User: Which surface of this CspA family cold shock protein from Sphingomonadaceae does the nanobody cover?

Target: MSLSNPFRKRPSTALVTQDLVCRSSELSGTVCFFNGAAGFGLITPDRGGGDAFVHVSAINASGLTRLSRNERVRYVLRTDSRGQTCAHDLVLLDG

Starting nanobody: EVQLQESGGGLVQAGGSLRLSCAASGSISDYDYMGWYRQAPGKQREVVAVIFEGDIKYYVDSVKGRFTISRDNAKNTVYLQMNSLKPEDTAVYYCNVARKKGPDGSEWGKGTLVTVSS

Expert: It covers a strand face bearing the target's Phe33, Phe40, Leu42 and Phe53, bordered by Asp51, Arg69 and Gln84. All structures and binding effects here are computed, not measured. Nanobody numbering is sequential.

User: The nanobody's CDR1 Tyr33 touches target Leu42 and hydrogen-bonds to Asp51; its CDR2 Tyr59 makes a backbone hydrogen bond to target Gln84. Would swapping Tyr33 to Ser and Tyr59 to Phe outcompete the start?

Expert: No, it is predicted to lose, with no reliable pose. Serine may be too small to cover Leu42, though neither swap is tested alone.

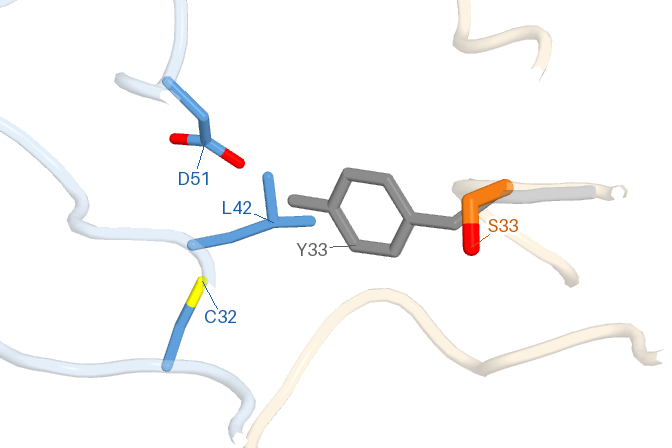
Tyr33 to Ser is overlaid on the parent pose near target Leu42 and Asp51, with the old side chain gray, the new orange and target residues blue. In every panel, a dashed line is a polar contact in that particular model; the discussion ignores those that don't recur across predictions.

User: CDR2 Glu53 touches target Gly50, near Asp51; CDR3 Lys100 contacts target Cys32 and Arg69 and salt-bridges Asp51. Which way do Glu53 to Tyr and Lys100 to Gln shift affinity?

Expert: Downward, by prediction, with no dependable placement. Losing the salt bridge may contribute.

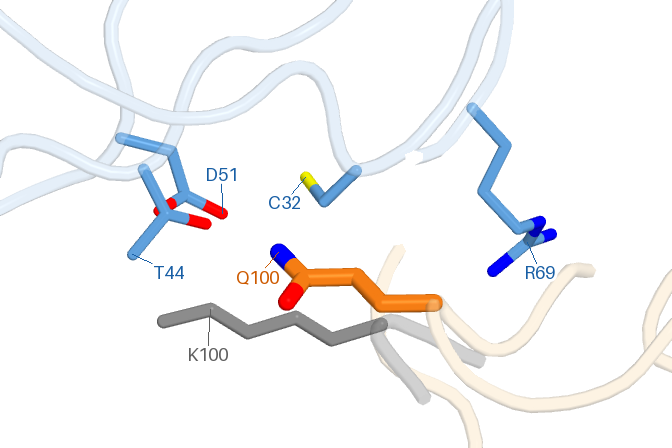
Lys100 to Gln is overlaid on the parent pose near target Asp51 and Arg69.

User: In CDR2, Phe52 touches target Phe53, and Tyr58 touches target Phe53, Gln84 and Cys86. Do Tyr33 to Phe, Phe52 to Leu and Tyr58 to Trp bind better or worse?

Expert: Better, as modelled, so this becomes the parent sequence, the design to beat. Binder Phe33 gives up the Asp51 bond but contacts target Phe33, Phe40 and Leu42. Leu52 adds target Leu42, and Trp58 adds His55. Broader nonpolar packing may explain their joint gain.

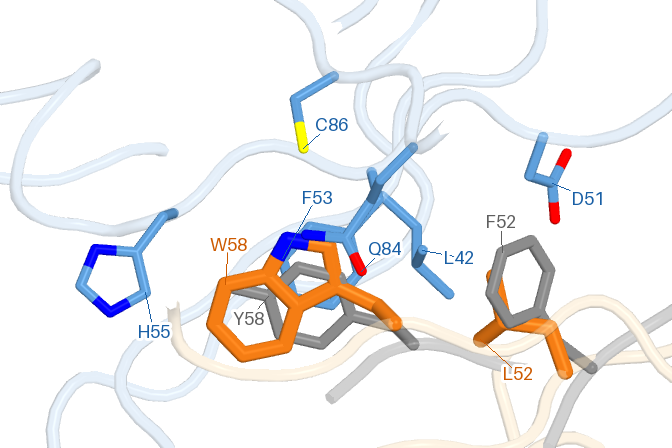
Tyr58 to Trp and Phe52 to Leu appear with target Leu42, Phe53 and His55.

User: CDR2 Lys57 only grazes target Gln84. How do Phe33 to Arg, Lys57 to Gly and Lys100 to Gln rate for affinity?

Expert: Strongly negative, in the prediction, with no trustworthy pose. Arginine would put charge in a hydrophobic patch, though the other swaps may also hurt.

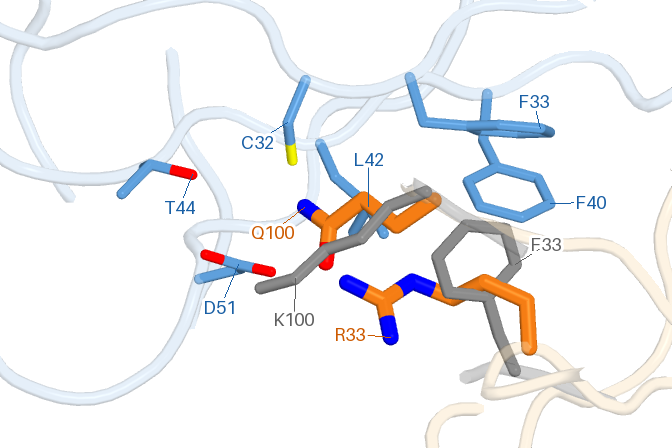
Phe33 to Arg and Lys100 to Gln are overlaid on the parent pose near target Phe40, Leu42 and Asp51.

User: CDR1 Asp32 and CDR3 Ser106 have no stable contacts. How would you classify Asp32 to Lys with Ser106 to Leu?

Expert: Affinity-enhancing, as computed, and both carry forward. Lys32 touches target Phe33 and bonds to Cys32's backbone, while Leu106 covers target Phe33, Asn35, Ala37 and Ala38. The added contacts plausibly outweigh the loss of binder Lys100's salt bridge.

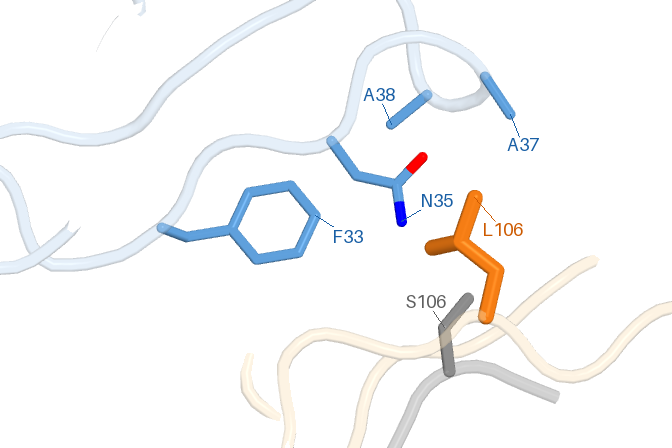
Ser106 to Leu appears with target Phe33, Asn35, Ala37 and Ala38.

User: CDR1 Met34 makes no lasting contact, and CDR3 Ala98 touches target Phe33. Would Met34 to Ala with Ala98 to Leu outcompete the parent sequence?

Expert: Yes, by a large predicted margin, making it the new parent sequence. Ala34 stays off the target and Leu98 still touches target Phe33, while binder Lys32 and Phe33 now reach target Leu42. Leucine may fill space better, or Ala34 may let CDR1 resettle.

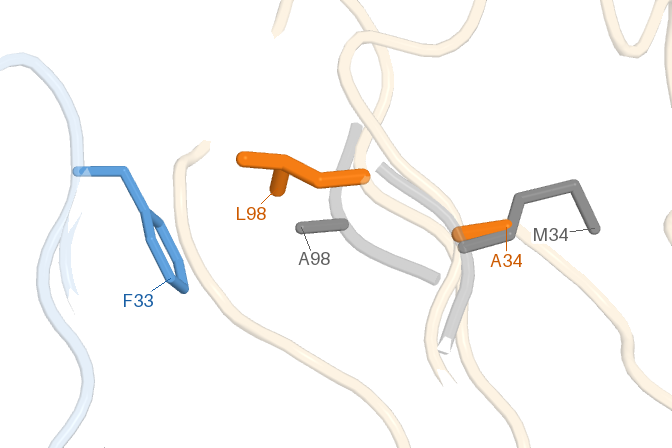
Ala98 to Leu and Met34 to Ala appear with target Phe33.

User: Binder Phe33 now rests on target Phe33, Phe40 and Leu42, and Tyr59 still bonds to Gln84. Where do Phe33 to His and Tyr59 to Trp move affinity?

Expert: Sharply downward, by prediction. His33 keeps the same partners, and Trp59 keeps the bond while packing against target Arg82 and Gln84. These contacts don't explain the drop; histidine may be too polar here.

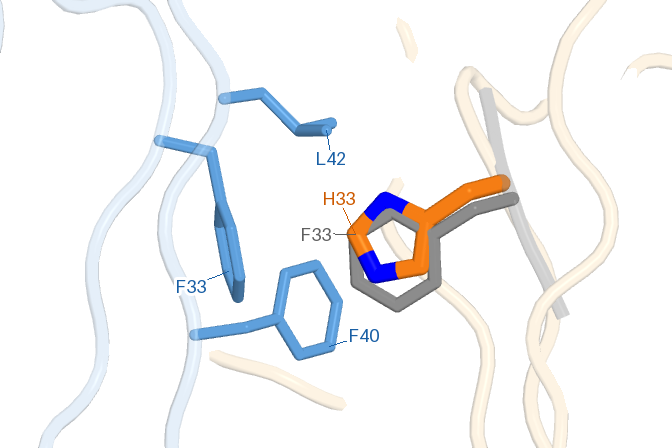
Phe33 to His appears with target Phe33, Phe40 and Leu42.

User: Binder Trp58 touches target Phe53, His55 and Gln84, and Leu98 touches target Phe33. Are Phe33 to Tyr, Trp58 to Ser and Leu98 to Phe better or worse?

Expert: Much worse, as modelled, with no convincing pose. Removing the large tryptophan ring is one suspect, and crowding around target Phe33 another.

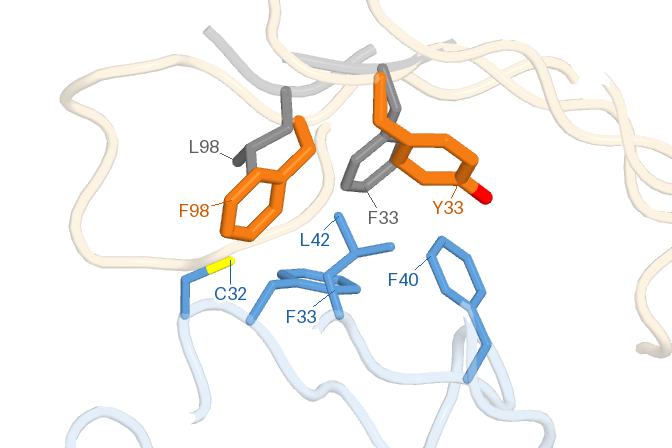
Phe33 to Tyr and Leu98 to Phe are overlaid on the parent pose near target Phe33 and Phe40.

User: In CDR3, Asp104 salt-bridges target Arg69, and Leu106 now touches target Phe33 and Asn35. How do Asp104 to Asn and Leu106 to Asp rate?

Expert: Strongly negative for predicted affinity. Asn104 has no stable contact, and Asp106 hydrogen-bonds to Asn35 but leaves target Phe33. One hydrogen bond probably cannot replace both a charge pair and nonpolar packing.

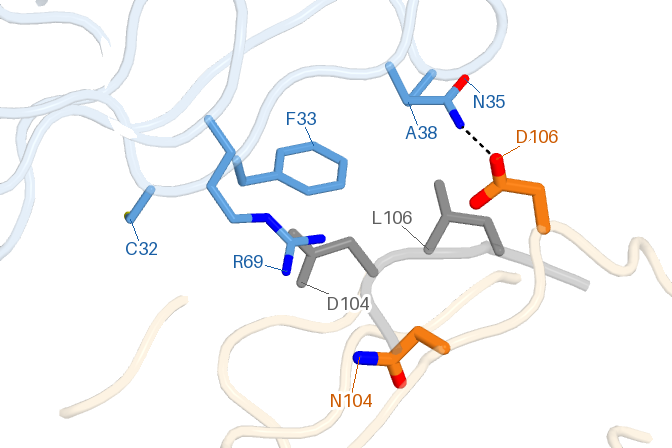
Leu106 to Asp and Asp104 to Asn appear with target Phe33, Asn35 and Arg69.

User: Binder Phe33 and Leu106 both touch target Phe33. How would you classify Phe33 to Leu with Leu106 to Val?

Expert: Markedly affinity-reducing, as computed. Leu33 keeps target Phe40 and Leu42 but trades target Phe33 for Phe53, and Val106 loses steady contact. Both smaller residues leave that ring, which may explain it.

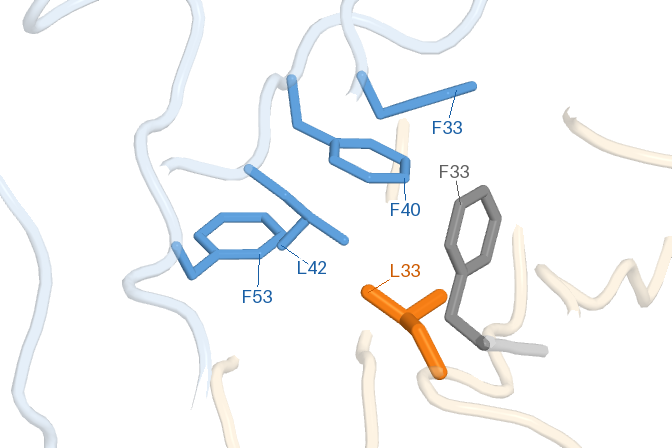
Phe33 to Leu appears with target Phe33, Phe40, Leu42 and Phe53.

User: Binder Lys32 touches target Leu42, Lys57 skims Gln84, and Leu106 meets target Phe33 and Asn35. Would Lys32 to Arg, Lys57 to Thr and Leu106 to Glu outcompete the parent sequence?

Expert: No, it is expected to lose. Arg32 leaves Leu42 for target Cys32 and a salt bridge to Asp51, Thr57 still skims Gln84, and Glu106 keeps its partners and hydrogen-bonds to Asn35. Charge beside target Phe33 may cost more than these bonds return.

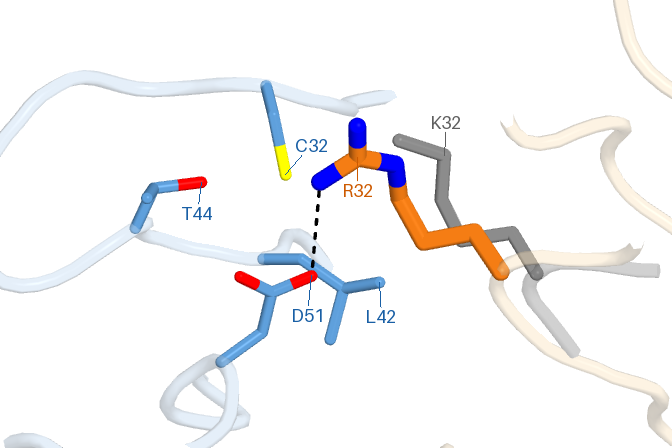
Lys32 to Arg appears with target Cys32, Leu42 and Asp51.

User: Binder Trp58 covers target Phe53 and His55, and Leu106 lies against target Phe33. Which way do Trp58 to Ser and Leu106 to Gln shift affinity?

Expert: Steeply downward, by prediction, and no pose is credible. Both replace hydrophobic cover on target rings with polar groups, a likely cause.

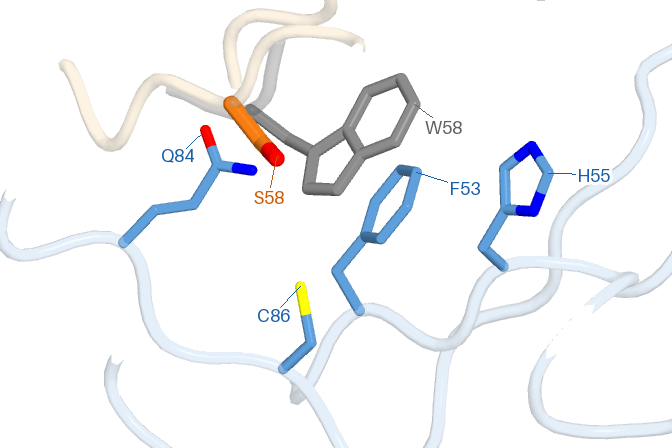
Trp58 to Ser is overlaid on the parent pose near target Phe53, His55 and Gln84.

User: Binder Phe33 fills the hydrophobic patch, while Lys57 and Tyr59 adjoin target Gln84. Are Phe33 to Ile, Lys57 to Phe and Tyr59 to Trp better or worse?

Expert: Far worse, as modelled. Ile33 misses target Leu42, Phe57 hardly contacts Gln84, and Trp59 retains the backbone bond. Framework Tyr37 and Val47 also leave target Phe40, suggesting looser central packing.

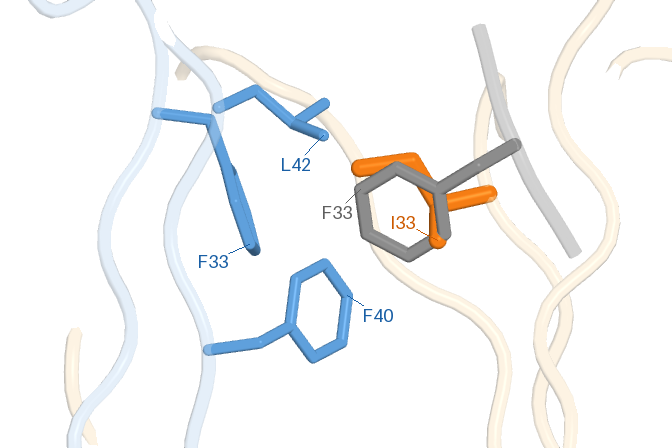
Phe33 to Ile appears with target Phe33, Phe40 and Leu42.

User: From those same contacts, how do Phe33 to Val and Tyr59 to Leu rate?

Expert: Strongly negative, in the prediction. Leu59 preserves the Gln84 bond, as a backbone interaction allows. Val33 keeps target Phe40 and Leu42 but seems too short to reach target Phe33.

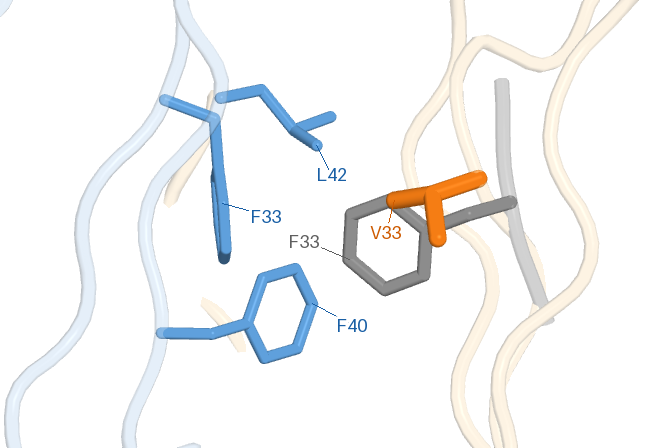
Phe33 to Val appears with target Phe33, Phe40 and Leu42.

User: Binder Phe33 and Trp58 sit on target Phe40 and Phe53 respectively. How would you classify Phe33 to Trp with Trp58 to Tyr?

Expert: Strongly affinity-reducing, as computed. Tyr58 keeps tryptophan's partners and adds target Cys86, but Trp33 loses target Leu42 and binder Leu106 leaves target Phe33. The bulkier ring at 33 may disturb its neighbors.

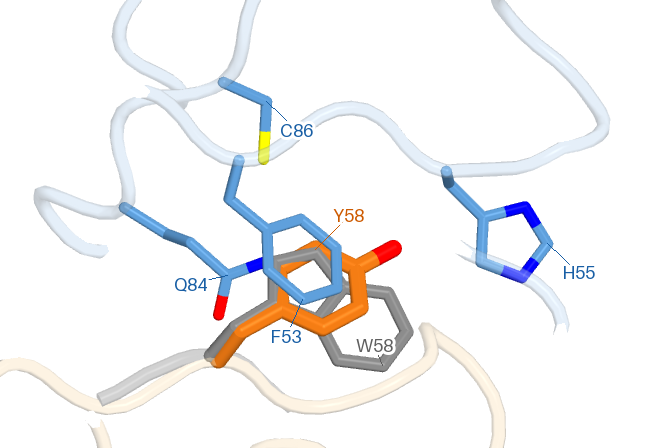
Trp58 to Tyr appears with target Phe53, His55, Gln84 and Cys86.

User: Binder Leu52 touches target Leu42, and Leu106 touches target Phe33 and Asn35. Would Leu52 to Arg with Leu106 to Val outcompete the parent sequence?

Expert: No, it is predicted to lose heavily. Arg52 keeps Leu42 and bonds to target Asp51's backbone, but binder Lys32 and Phe33 lose Leu42, and Val106 reaches only Asn35. Thinner hydrophobic packing is the likely cost.

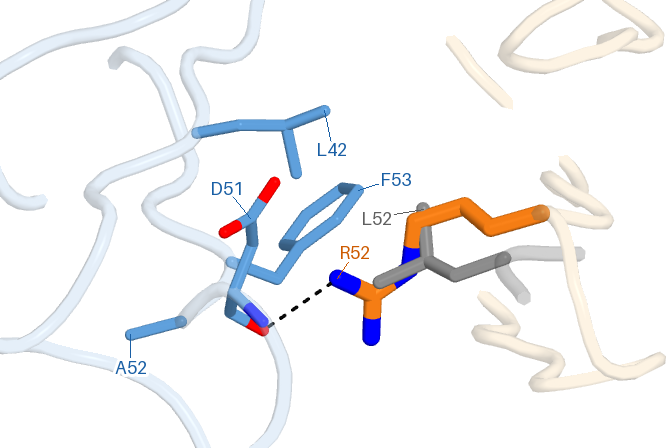
Leu52 to Arg appears with target Leu42 and Asp51.

User: Binder Phe33 spans the hydrophobic patch, and Asp104 pairs with target Arg69. Where do Phe33 to Leu and Asp104 to Leu move affinity?

Expert: Far downward, by prediction. Leu33 again trades target Phe33 for Phe53, and Leu104 touches Arg69 without a salt bridge. Either loss could matter.

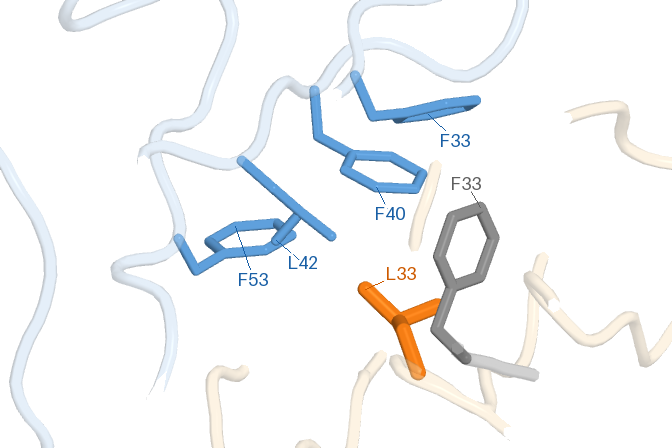
Phe33 to Leu appears with target Phe33, Phe40, Leu42 and Phe53.

User: Which design comes out best?

Expert: The one carrying Asp32 to Lys, Tyr33 to Phe, Met34 to Ala, Phe52 to Leu, Tyr58 to Trp, Ala98 to Leu and Ser106 to Leu. It has a confidently modelled interface and is predicted to bind far better than the start.

Final nanobody: EVQLQESGGGLVQAGGSLRLSCAASGSISDYKFAGWYRQAPGKQREVVAVILEGDIKWYVDSVKGRFTISRDNAKNTVYLQMNSLKPEDTAVYYCNVLRKKGPDGLEWGKGTLVTVSS

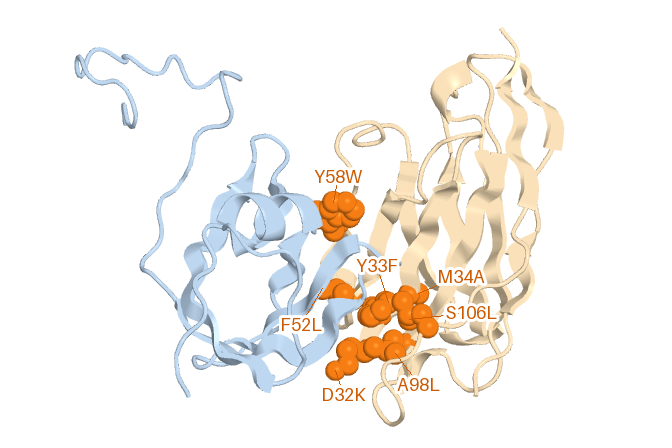
The final complex shows the target in pale blue, the binder in pale orange and the changed side chains as orange spheres.

User: What does this target want from a binder?

Expert: The predictions favor hydrophobic cover of its exposed rings. On the binder, that means phenylalanine at 33 across target Phe33, Phe40 and Leu42; leucines at 98 and 106 against target Phe33; leucine at 52 on target Leu42; and tryptophan at 58 over target Phe53 and His55. Binder Tyr37, Val47 and Val50 cover target Phe40, while Asp104 and Lys64 pair with target Arg69 and Asp80 at the edges.

Since swaps always come in groups, individual preferences remain inferences. The predictions disfavor polar, aliphatic or bulkier replacements at 33, serine at 58, shorter or polar residues at 106, losing the charge at 104, and trading central packing for extra polar bonds.